# A minibinder for a mixed aromatic and basic surface

The target site places exposed tyrosines and a tryptophan beside a spread of lysines and arginines, mostly on strands and loops. The chemical problem is to cover the rings while accommodating the charges, since burying a polar group means stripping away its water.

The target is a DUF3788 domain-containing protein from Lachnospiraceae, and the sequence shown may be a single domain of it. The binder has 66 residues and meets the site through an N-terminal loop and its first and third helices.

Target sequence: MYERMLDKQTVPSFDDMISYCDDAGELWTDLDKYLKEKLNMKGCIRFPYGNKYGWSMKYSYKSKHICDIFAEISAFMVLIRISDDAIKPIYNELSIYAKAVWDNKYPCGSGGWLNYRITNKEQLQDLMKIIGIKVNKQSKMS

Starting binder: QPEDFFFGDIEDFFQFLKRRNGSSAETIRLLRAMIRRLRREGDDENEDLLEAIDDFLDDEDSADDQ

Predicted structure:
């Protein structure tokens, strides 16, 4: 649907991904810094799920997968699985956009994978809350 | 393999095994054991899929405790 980096034979750098996003690249740069510096996460570039998804930056916390971020033209998409129980306490605090992304997810077991597309700072701030909840859950599962 | 990965396939496979095993807890235990075995054998080609399955199983395990 949205244009992505789909050439498996051409490994991108993070800078390539940021440039691909145009104006949204600044938001991803801020997010990457936050994930690495404040949440102690690590990034790794991969091609995980075939040609529909393309190249991603995988973010992990203490070797546990948290999310993948895919570059799109003028945006980026965060693919993250979140449990129903993790979202429930914060659902009413989310923006209309973030609620709609959650409500329209394909439900899968006791949660689902969100396709959370970011084009602005408000969307980024809600996504940061969602990532924080998942990282907190992983820190308790040691 | 050029086909799109559909995360709903993980749930369908889990429910199929659950129906055979009779419980979620036993199915989770067996799948985690299988994943550990595949990782010990160094099957890097499937690691991205195994991570997605682990992520799913973490949620199912938590739900069974509630």
């Amino acid at each position: 649907m949205y244009e992505r980096m789909l050439d498996k034979q051409t490994v991108p750098s993070f800078d390539d991904m940021i440039s691909y996003c145009d104006d949204a690249g600044e938001l991803w740069t801020d997010l990457d810094k936050y994930l690495k510096e404040k949440l102690n996460m690590k990034g790794c570039i991969r091609f995980p799920y075939g040609n529909k998804y393309g190249w991603s930056m995988k973010y992990s916390y203490k070797s546990k997968h948290i999310c993948d971020i895919f570059a799109e033209i003028s945006a980026f998409m965060v693919l993250i699985r979140i449990s129903d129980d993790a979202i429930k306490p914060i659902y009413n605090e989310l923006s209309i956009y973030a609620k709609a992304v959650w409500d329209n997810k394909y439900p899968c077991g006791s949660g689902g994978w969100l396709n959370y597309r970011i084009t602005n700072k408000e969307q980024l701030q809600d996504l940061m809350k969602i990532i924080g909840i998942k990282v907190n859950k992983q820190s308790k599962m040691s | 393999q050029p086909e799109d990965f559909f995360f709903g396939d993980i749930e369908d496979f889990f429910q199929f095994l659950k129906r055979r095993n009779g419980s979620s807890a036993e199915t989770i235990r067996l799948l985690r054991a299988m994943i550990r075995r595949l990782r010990r054998e160094g099957d890097d080609e499937n690691e991205d899929l195994l991570e997605a399955i682990d992520d799913f199983l973490d949620d199912e395990d938590s739900a069974d405790d509630q």

All structures and binding outcomes here are computed, not measured. Each round mutates the current lead, initially the starting binder, and is judged against it.

## Round 1: p.Glu11Lys

Binder Glu11, in the first helix, rests against target Cys108 and Gly109 and hydrogen bonds to the Gly109 backbone. Reversing its charge is predicted to impair binding. The lysine finds no steady partner, the binder shifts, and its Phe7 leaves target Tyr49, Tyr53 and Leu79. In this design, the glutamate may help hold the pose.

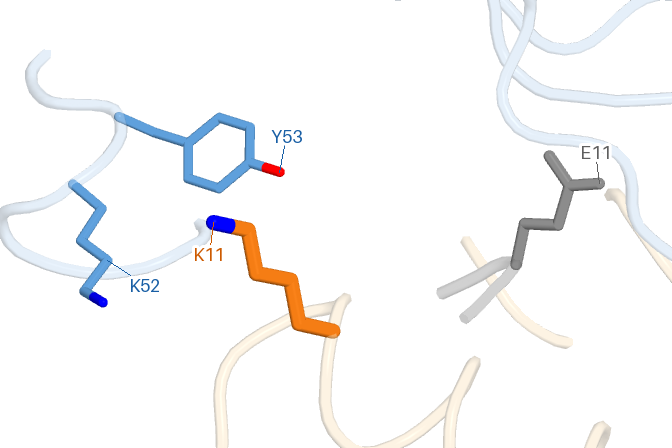
Close-up of p.Glu11Lys near target Lys52 and Tyr53, with the old binder laid onto the new pose, the old side chain gray, the new one orange and target residues blue. In every panel, a dashed line is a polar contact in that particular model; some don't hold up in repeat predictions, and the text doesn't count them.

## Round 2: p.Phe7Pro

Phe7, in the binder's first helix, nestles among target Tyr49, Tyr53, Leu79 and Trp113. The proline variant is a poorer predicted binder. Its placement is too uncertain to read contacts from, but proline probably cannot fill the space of an aromatic ring, and it also constrains the backbone.

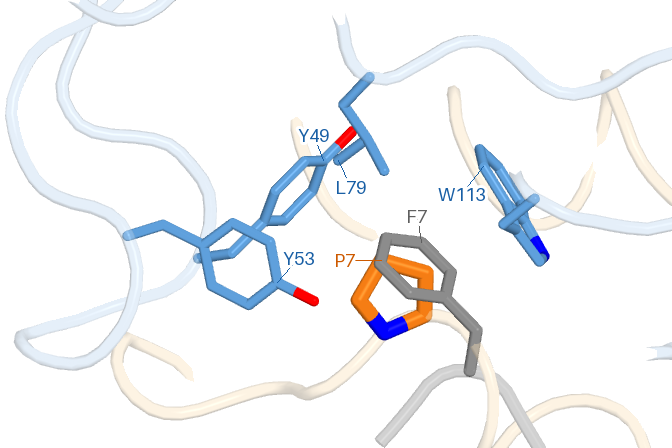
The p.Phe7Pro site with target Tyr49, Tyr53, Leu79 and Trp113.

## Round 3: p.Phe6Met and p.Glu60Arg

Binder Phe6, in the loop, leans on target Tyr106. Glu60, in the binder's third helix, touches target Gly109 and hydrogen bonds to Ser110. The predicted effect is strongly negative, and no reliable pose emerges. Arginine may be unwelcome on this basic surface, though its effect cannot be separated from the methionine's.

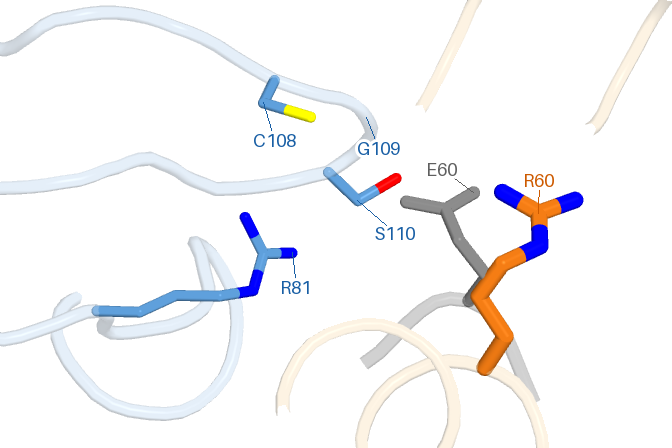
Close-up of p.Glu60Arg with target Arg81, Cys108, Gly109 and Ser110.

## Round 4: p.Asp4Tyr and p.Phe7Pro

Asp4, in the binder's loop, only grazes target Lys52, while binder Phe7 occupies the aromatic patch. Together the mutations are predicted to impair binding, and the binder's position is uncertain. The proline is unfavorable by itself, and the tyrosine does not rescue it.

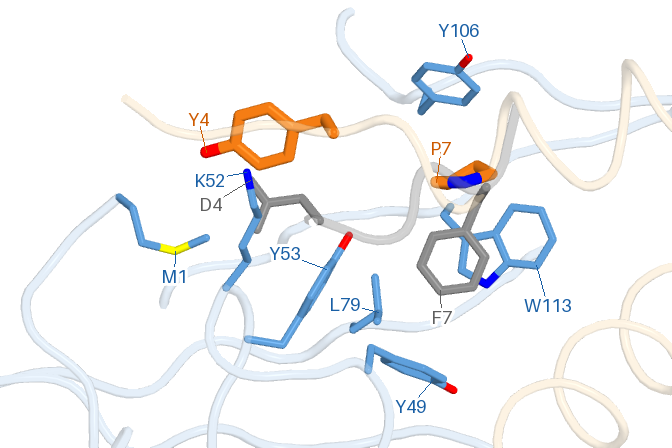
The p.Asp4Tyr and p.Phe7Pro sites with target residues including Tyr49, Lys52, Tyr53 and Trp113.

## Round 5: p.Phe5Val and p.Glu11Lys

Phe5, in the binder's loop, lies against target Tyr49, and binder Glu11 holds the target's Gly109 backbone. This pair gives a poorer predicted binder. Valine makes no lasting contact, and in the shifted pose binder Lys11 approaches the like charge of target Lys52. Binder Phe7 again loses target Tyr49 and Tyr53. The resemblance to round 1 suggests that the lysine could account for the result, leaving the valine's cost unknown.

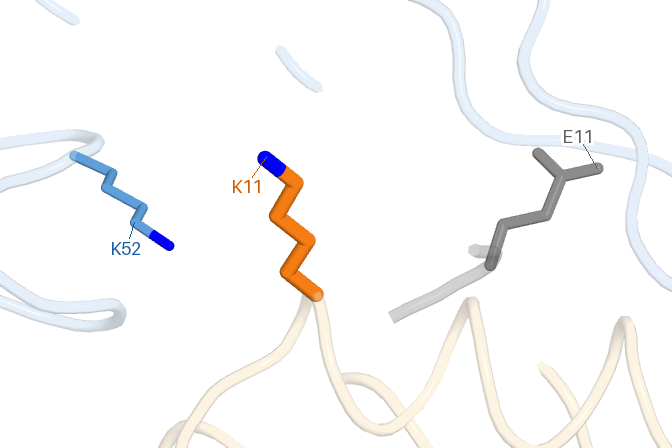
Close-up of p.Glu11Lys and target Lys52, with the old binder laid onto the new pose.

## Round 6: p.Ile10Phe

Ile10, in the binder's first helix, touches target Trp113. With phenylalanine there, predicted binding is essentially unchanged. The ring keeps that contact and also reaches target Cys108, so there seems to be room for extra bulk but little reward. The mutation is not carried forward.

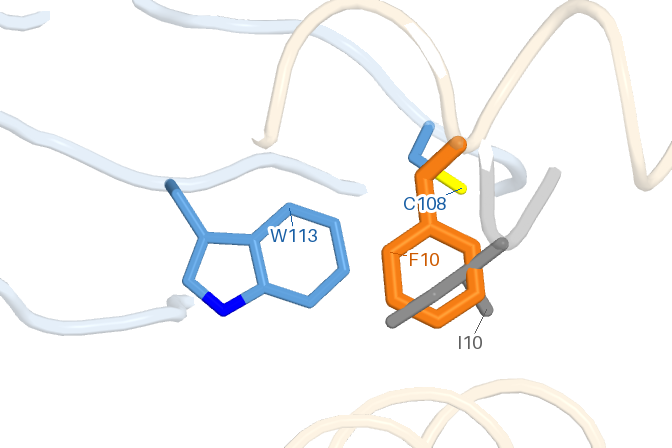
The p.Ile10Phe site with target Cys108 and Trp113.

## Round 7: p.Ala52Arg and p.Asp59Pro

Both positions lie in the binder's third helix. Ala52 brushes target Tyr49 and Trp113, while Asp59 touches target Ser83 and forms salt bridges with Arg81 and Lys137. The variant is a much poorer predicted binder, with no dependable placement. Proline removes an acid and may distort the helix, while arginine brings bulk and charge toward the aromatic patch. Either could be responsible.

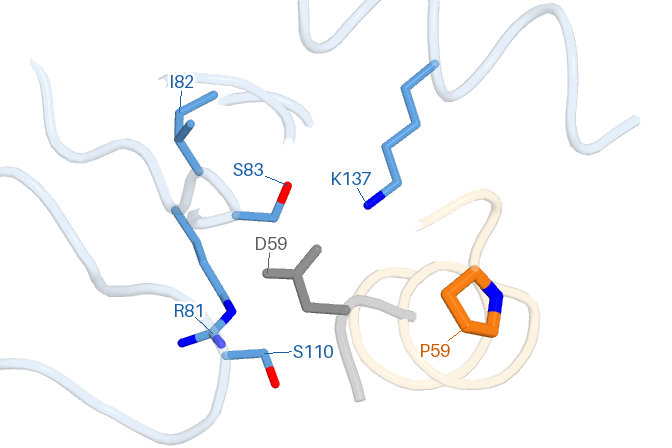
Close-up of p.Asp59Pro near target Arg81, Ser83 and Lys137, with the variant laid onto the earlier design's pose.

## Round 8: p.Phe6Trp and p.Phe7Val

Binder Phe6 contacts target Tyr106, and binder Phe7 contacts target Tyr49, Tyr53, Leu79 and Trp113. The predicted effect is negative. The positions roughly trade roles: the new tryptophan meets target Tyr49, Tyr53 and Trp113 and hydrogen bonds to Tyr53, while the valine touches target Tyr106 and Trp113. Neither reaches target Leu79, so the neighboring ring may be an incomplete substitute.

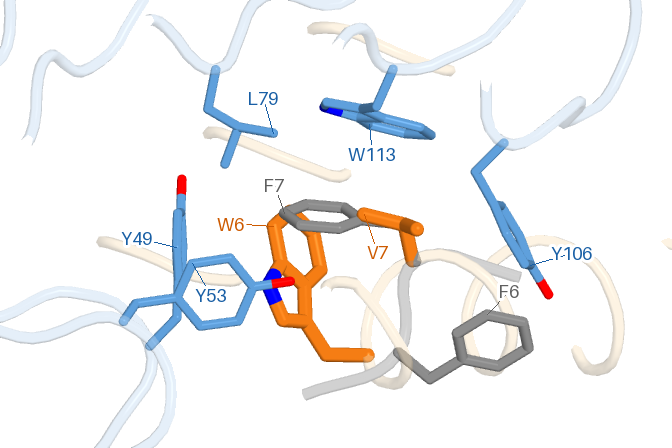
The p.Phe6Trp and p.Phe7Val sites with target Tyr49, Tyr53, Leu79, Tyr106 and Trp113.

## Round 9: p.Phe6Asp and p.Glu51Asp

Binder Phe6 rests on target Tyr106. Glu51, in the binder's third helix, touches target His65 and forms salt bridges with Arg46 and Lys58. The pair is predicted to improve binding greatly, and this variant becomes the current lead.

Binder Asp6 now hydrogen bonds to target Tyr106, and the shorter Asp51 keeps the glutamate's partners. New salt bridges link binder Asp4 to target Lys52 and binder Glu47 to target Lys58. In exchange, binder Asp48 leaves target Arg46, Phe7 leaves target Tyr53, and Arg32 nears the like charge of target Lys64. Added negative charge and a less flexible acid at position 51 could both help, but neither mutation is tested alone.

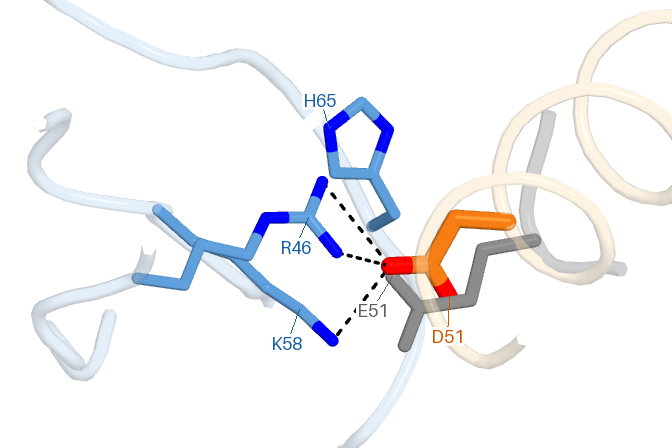
Close-up of p.Glu51Asp with target Arg46, Lys58 and His65.

## Round 10: p.Arg32Pro and p.Ala52Ser

Arg32, in the binder's second helix, sits near the positive charge of target Lys64, and binder Ala52 skims target Tyr49 and Trp113. The predicted effect is strongly negative, and the pose cannot be trusted. Any relief from repulsion may be outweighed by a proline disturbing the fold, or by serine's hydroxyl beside the rings.

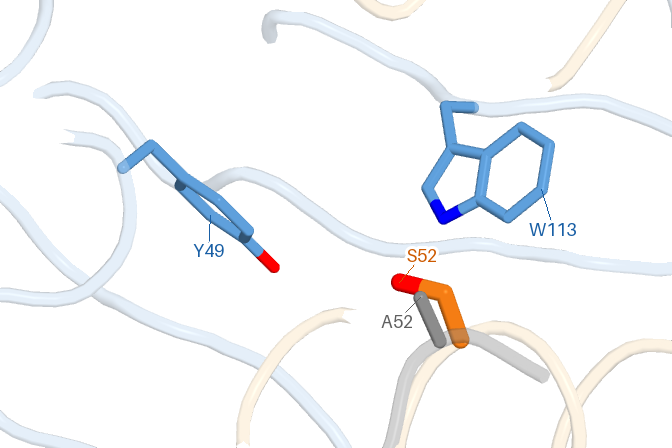
The p.Ala52Ser site with target Tyr49 and Trp113.

## Round 11: p.Phe7Pro

In the current lead, binder Phe7 touches target Tyr49, Leu79, Tyr106 and Trp113. Proline makes it a poorer predicted binder. Of those partners only Trp113 remains, and binder Phe56 also loses target Gly109. This supports the inference that position 7 needs a side chain large enough to span the patch.

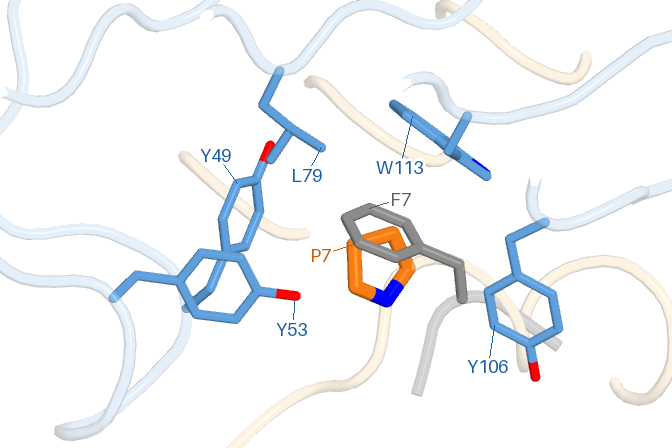
Close-up of p.Phe7Pro with target Tyr49, Tyr53, Leu79, Tyr106 and Trp113.

## Round 12: p.Asp51Ile and p.Ala52Ile

Binder Asp51 pairs with target Arg46 and Lys58 and touches His65, while binder Ala52 lies at the edge of target Tyr49 and Trp113. The isoleucines are predicted to impair binding. Binder Ile52 settles against both rings and Ile51 retains target His65, but the salt bridges from position 51 vanish. Binder Asp48 takes them over, giving up its hydrogen bond to the target's Tyr49 backbone. The added nonpolar contact apparently does not repay this rearrangement, although the individual effects are unresolved.

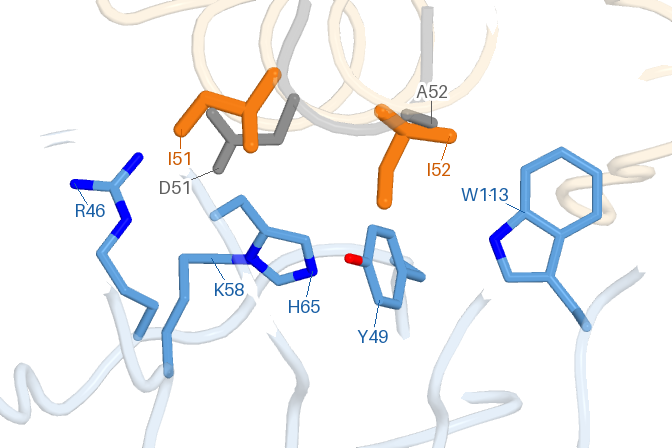
The p.Asp51Ile and p.Ala52Ile sites with target Arg46, Tyr49, Lys58, His65 and Trp113.

## Round 13: p.Asp48Ile

Asp48, in the binder's third helix, sits against target Pro48 and Tyr49 and hydrogen bonds to the Tyr49 backbone. Isoleucine gives a much poorer predicted binder. It extends its contacts to target Tyr53 and Leu79 and makes a backbone hydrogen bond with Pro48, but the pose shifts. Binder Phe7 loses target Tyr49, and binder Glu11 loses target Cys108. The aspartate probably helps align the binder, and a hydrophobic replacement may compete with Phe7 for the same patch.

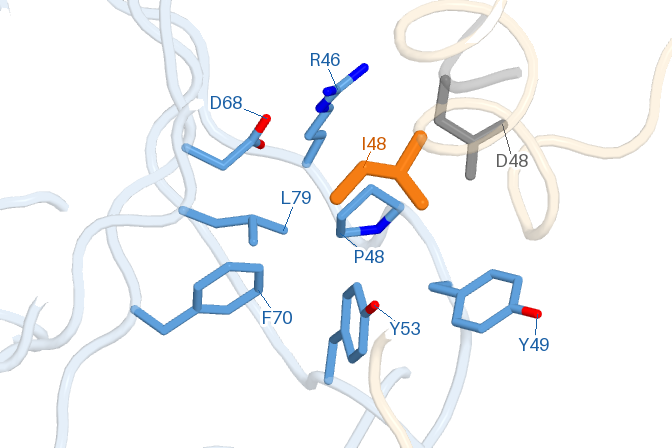
Close-up of p.Asp48Ile with target residues including Arg46, Pro48, Tyr49, Tyr53 and Leu79.

## Round 14: p.Ala52Arg and p.Glu60Lys

Binder Ala52 lightly touches target Tyr49 and Trp113, and binder Glu60 meets target Gly109 and hydrogen bonds to Ser110. These mutations are predicted to impair binding severely. The arginine lies against both rings, but the lysine has no stable partner. Binder Phe7 loses target Tyr49, and binder Phe56 loses target Arg81. Crowding, lost hydrogen bonds and added positive charge may all contribute.

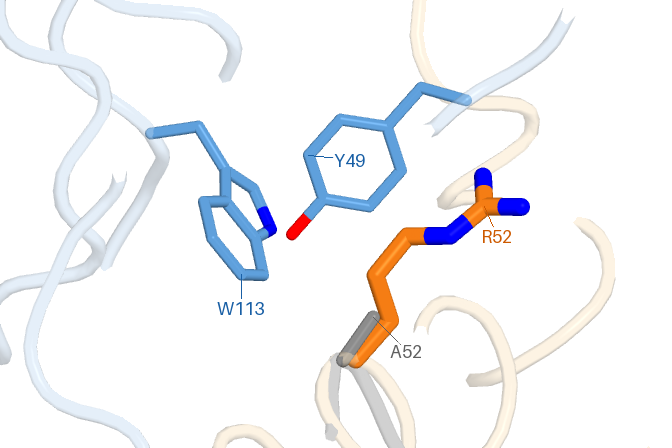
The p.Ala52Arg site with target Tyr49 and Trp113.

## Round 15: p.Glu11Lys

In the current lead, binder Glu11 still touches target Cys108 and hydrogen bonds to the Gly109 backbone. This time the predicted effect of lysine is about neutral, and the lead is retained. The lysine loses Gly109 but stays on Cys108, without the shift seen in round 1. The mutations from round 9 may make the pose less dependent on this glutamate.

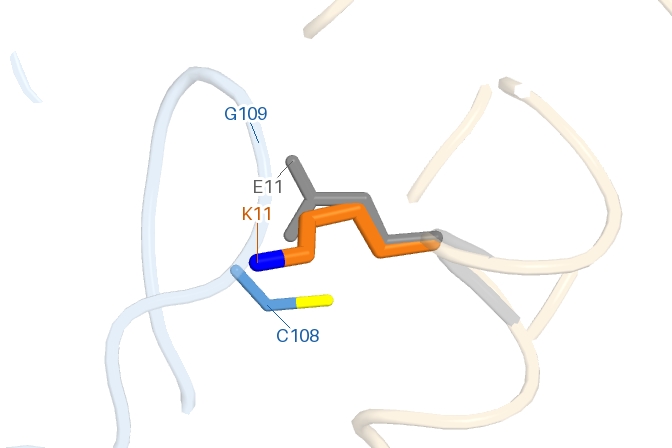
Close-up of p.Glu11Lys with target Cys108 and Gly109.

## Round 16: p.Phe7Pro and p.Glu11Lys

Binder Phe7 spans the aromatic patch, and binder Glu11 lies along target Cys108 and Gly109. The result of replacing both is a poorer predicted binder. Proline keeps target Tyr106 and Trp113 but loses Tyr49 and Leu79, while lysine keeps only target Cys108. Rounds 11 and 15 test each mutation separately on this lead and point to the proline as the main cause.

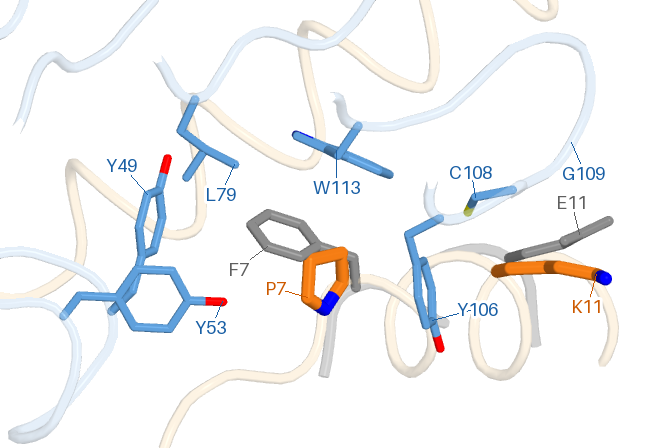
The p.Phe7Pro and p.Glu11Lys sites with target residues including Tyr49, Leu79, Cys108, Gly109 and Trp113.

## Round 17: p.Asp55Leu

Asp55, in the binder's third helix, lies against target Arg81, hydrogen bonds to His65 and forms a salt bridge with Lys134. Leucine gives a better predicted binder, which becomes the current lead. It keeps the Arg81 contact and gives up both polar interactions. Binder Ala52 now rests on target Trp113, and binder Arg32 is no longer close to target Lys64. Leucine may win by favoring the helix and covering the nonpolar stem of the target's arginine at a lower cost in lost water, but the contacts alone do not settle this.

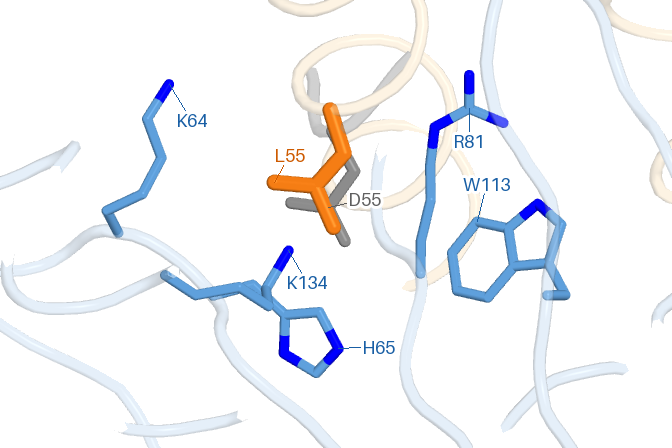
Close-up of p.Asp55Leu with target Lys64, His65, Arg81, Trp113 and Lys134.

## Round 18: p.Asp4Tyr and p.Phe7Pro

Binder Asp4 makes only glancing contact with target Lys52, and binder Phe7 still meets target Tyr49, Leu79, Tyr106 and Trp113. The predicted effect is strongly negative, with no credible pose. Losing the phenylalanine is a likely cause, given the earlier rounds, while the tyrosine's share is unknown.

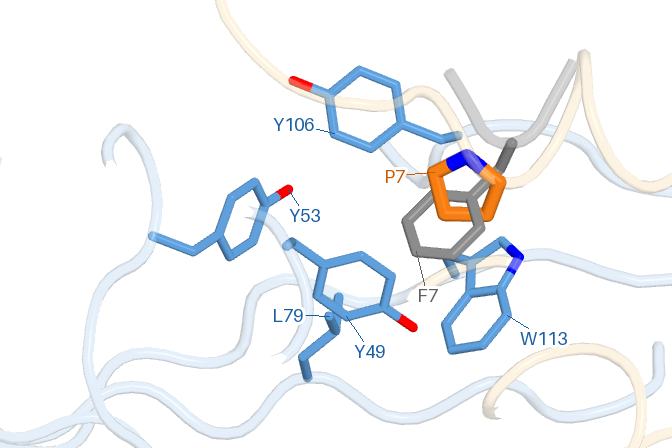
The p.Phe7Pro site with target Tyr49, Tyr53, Leu79, Tyr106 and Trp113.

## The final design

The best design overall comes from round 17 and carries p.Phe6Asp, p.Glu51Asp and p.Asp55Leu. It is a far better predicted binder than the start, and its interface is modelled with confidence.

Final binder: QPEDFDFGDIEDFFQFLKRRNGSSAETIRLLRAMIRRLRREGDDENEDLLDAIDLFLDDEDSADDQ

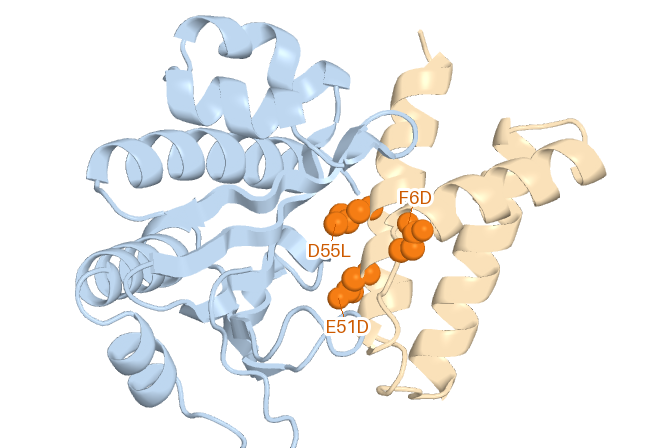
The whole final complex, with the target pale blue, the binder pale orange and the side chains that differ from the start as orange spheres.

## What this target wants

The predictions favor a large aromatic side chain at binder position 7, covering target Tyr49, Leu79, Tyr106 and Trp113. Binder Phe5 on target Tyr49 and Phe56 on target Arg81, Cys108 and Gly109 extend the nonpolar contact, though neither is tested alone. Leucine is preferred to aspartate at binder position 55, even at the price of a salt bridge. Alanine is the safest choice at binder position 52, where replacements fare worse but are always tried with another mutation.

Around these residues, the predictions favor well-placed acids. The clearest case is binder Asp48, which holds the target's Tyr49 backbone. Binder Asp6, on target Tyr106, and Asp51, on target Arg46 and Lys58, are favored as a pair. In the final model, binder Asp54 and Asp58 also pair with target Lys64, binder Asp59 pairs with target Arg81 and Lys137, and binder Glu60 hydrogen bonds to target Ser110.

The predictions argue against proline at binder position 7 and isoleucine at 48. From paired mutations only, they also caution against prolines at 32 and 59 and positive charges at 52 and 60. Lysine at 11 is at best neutral. More hydrophobic contact is not enough by itself: it appears to help only where the surrounding interactions stay aligned.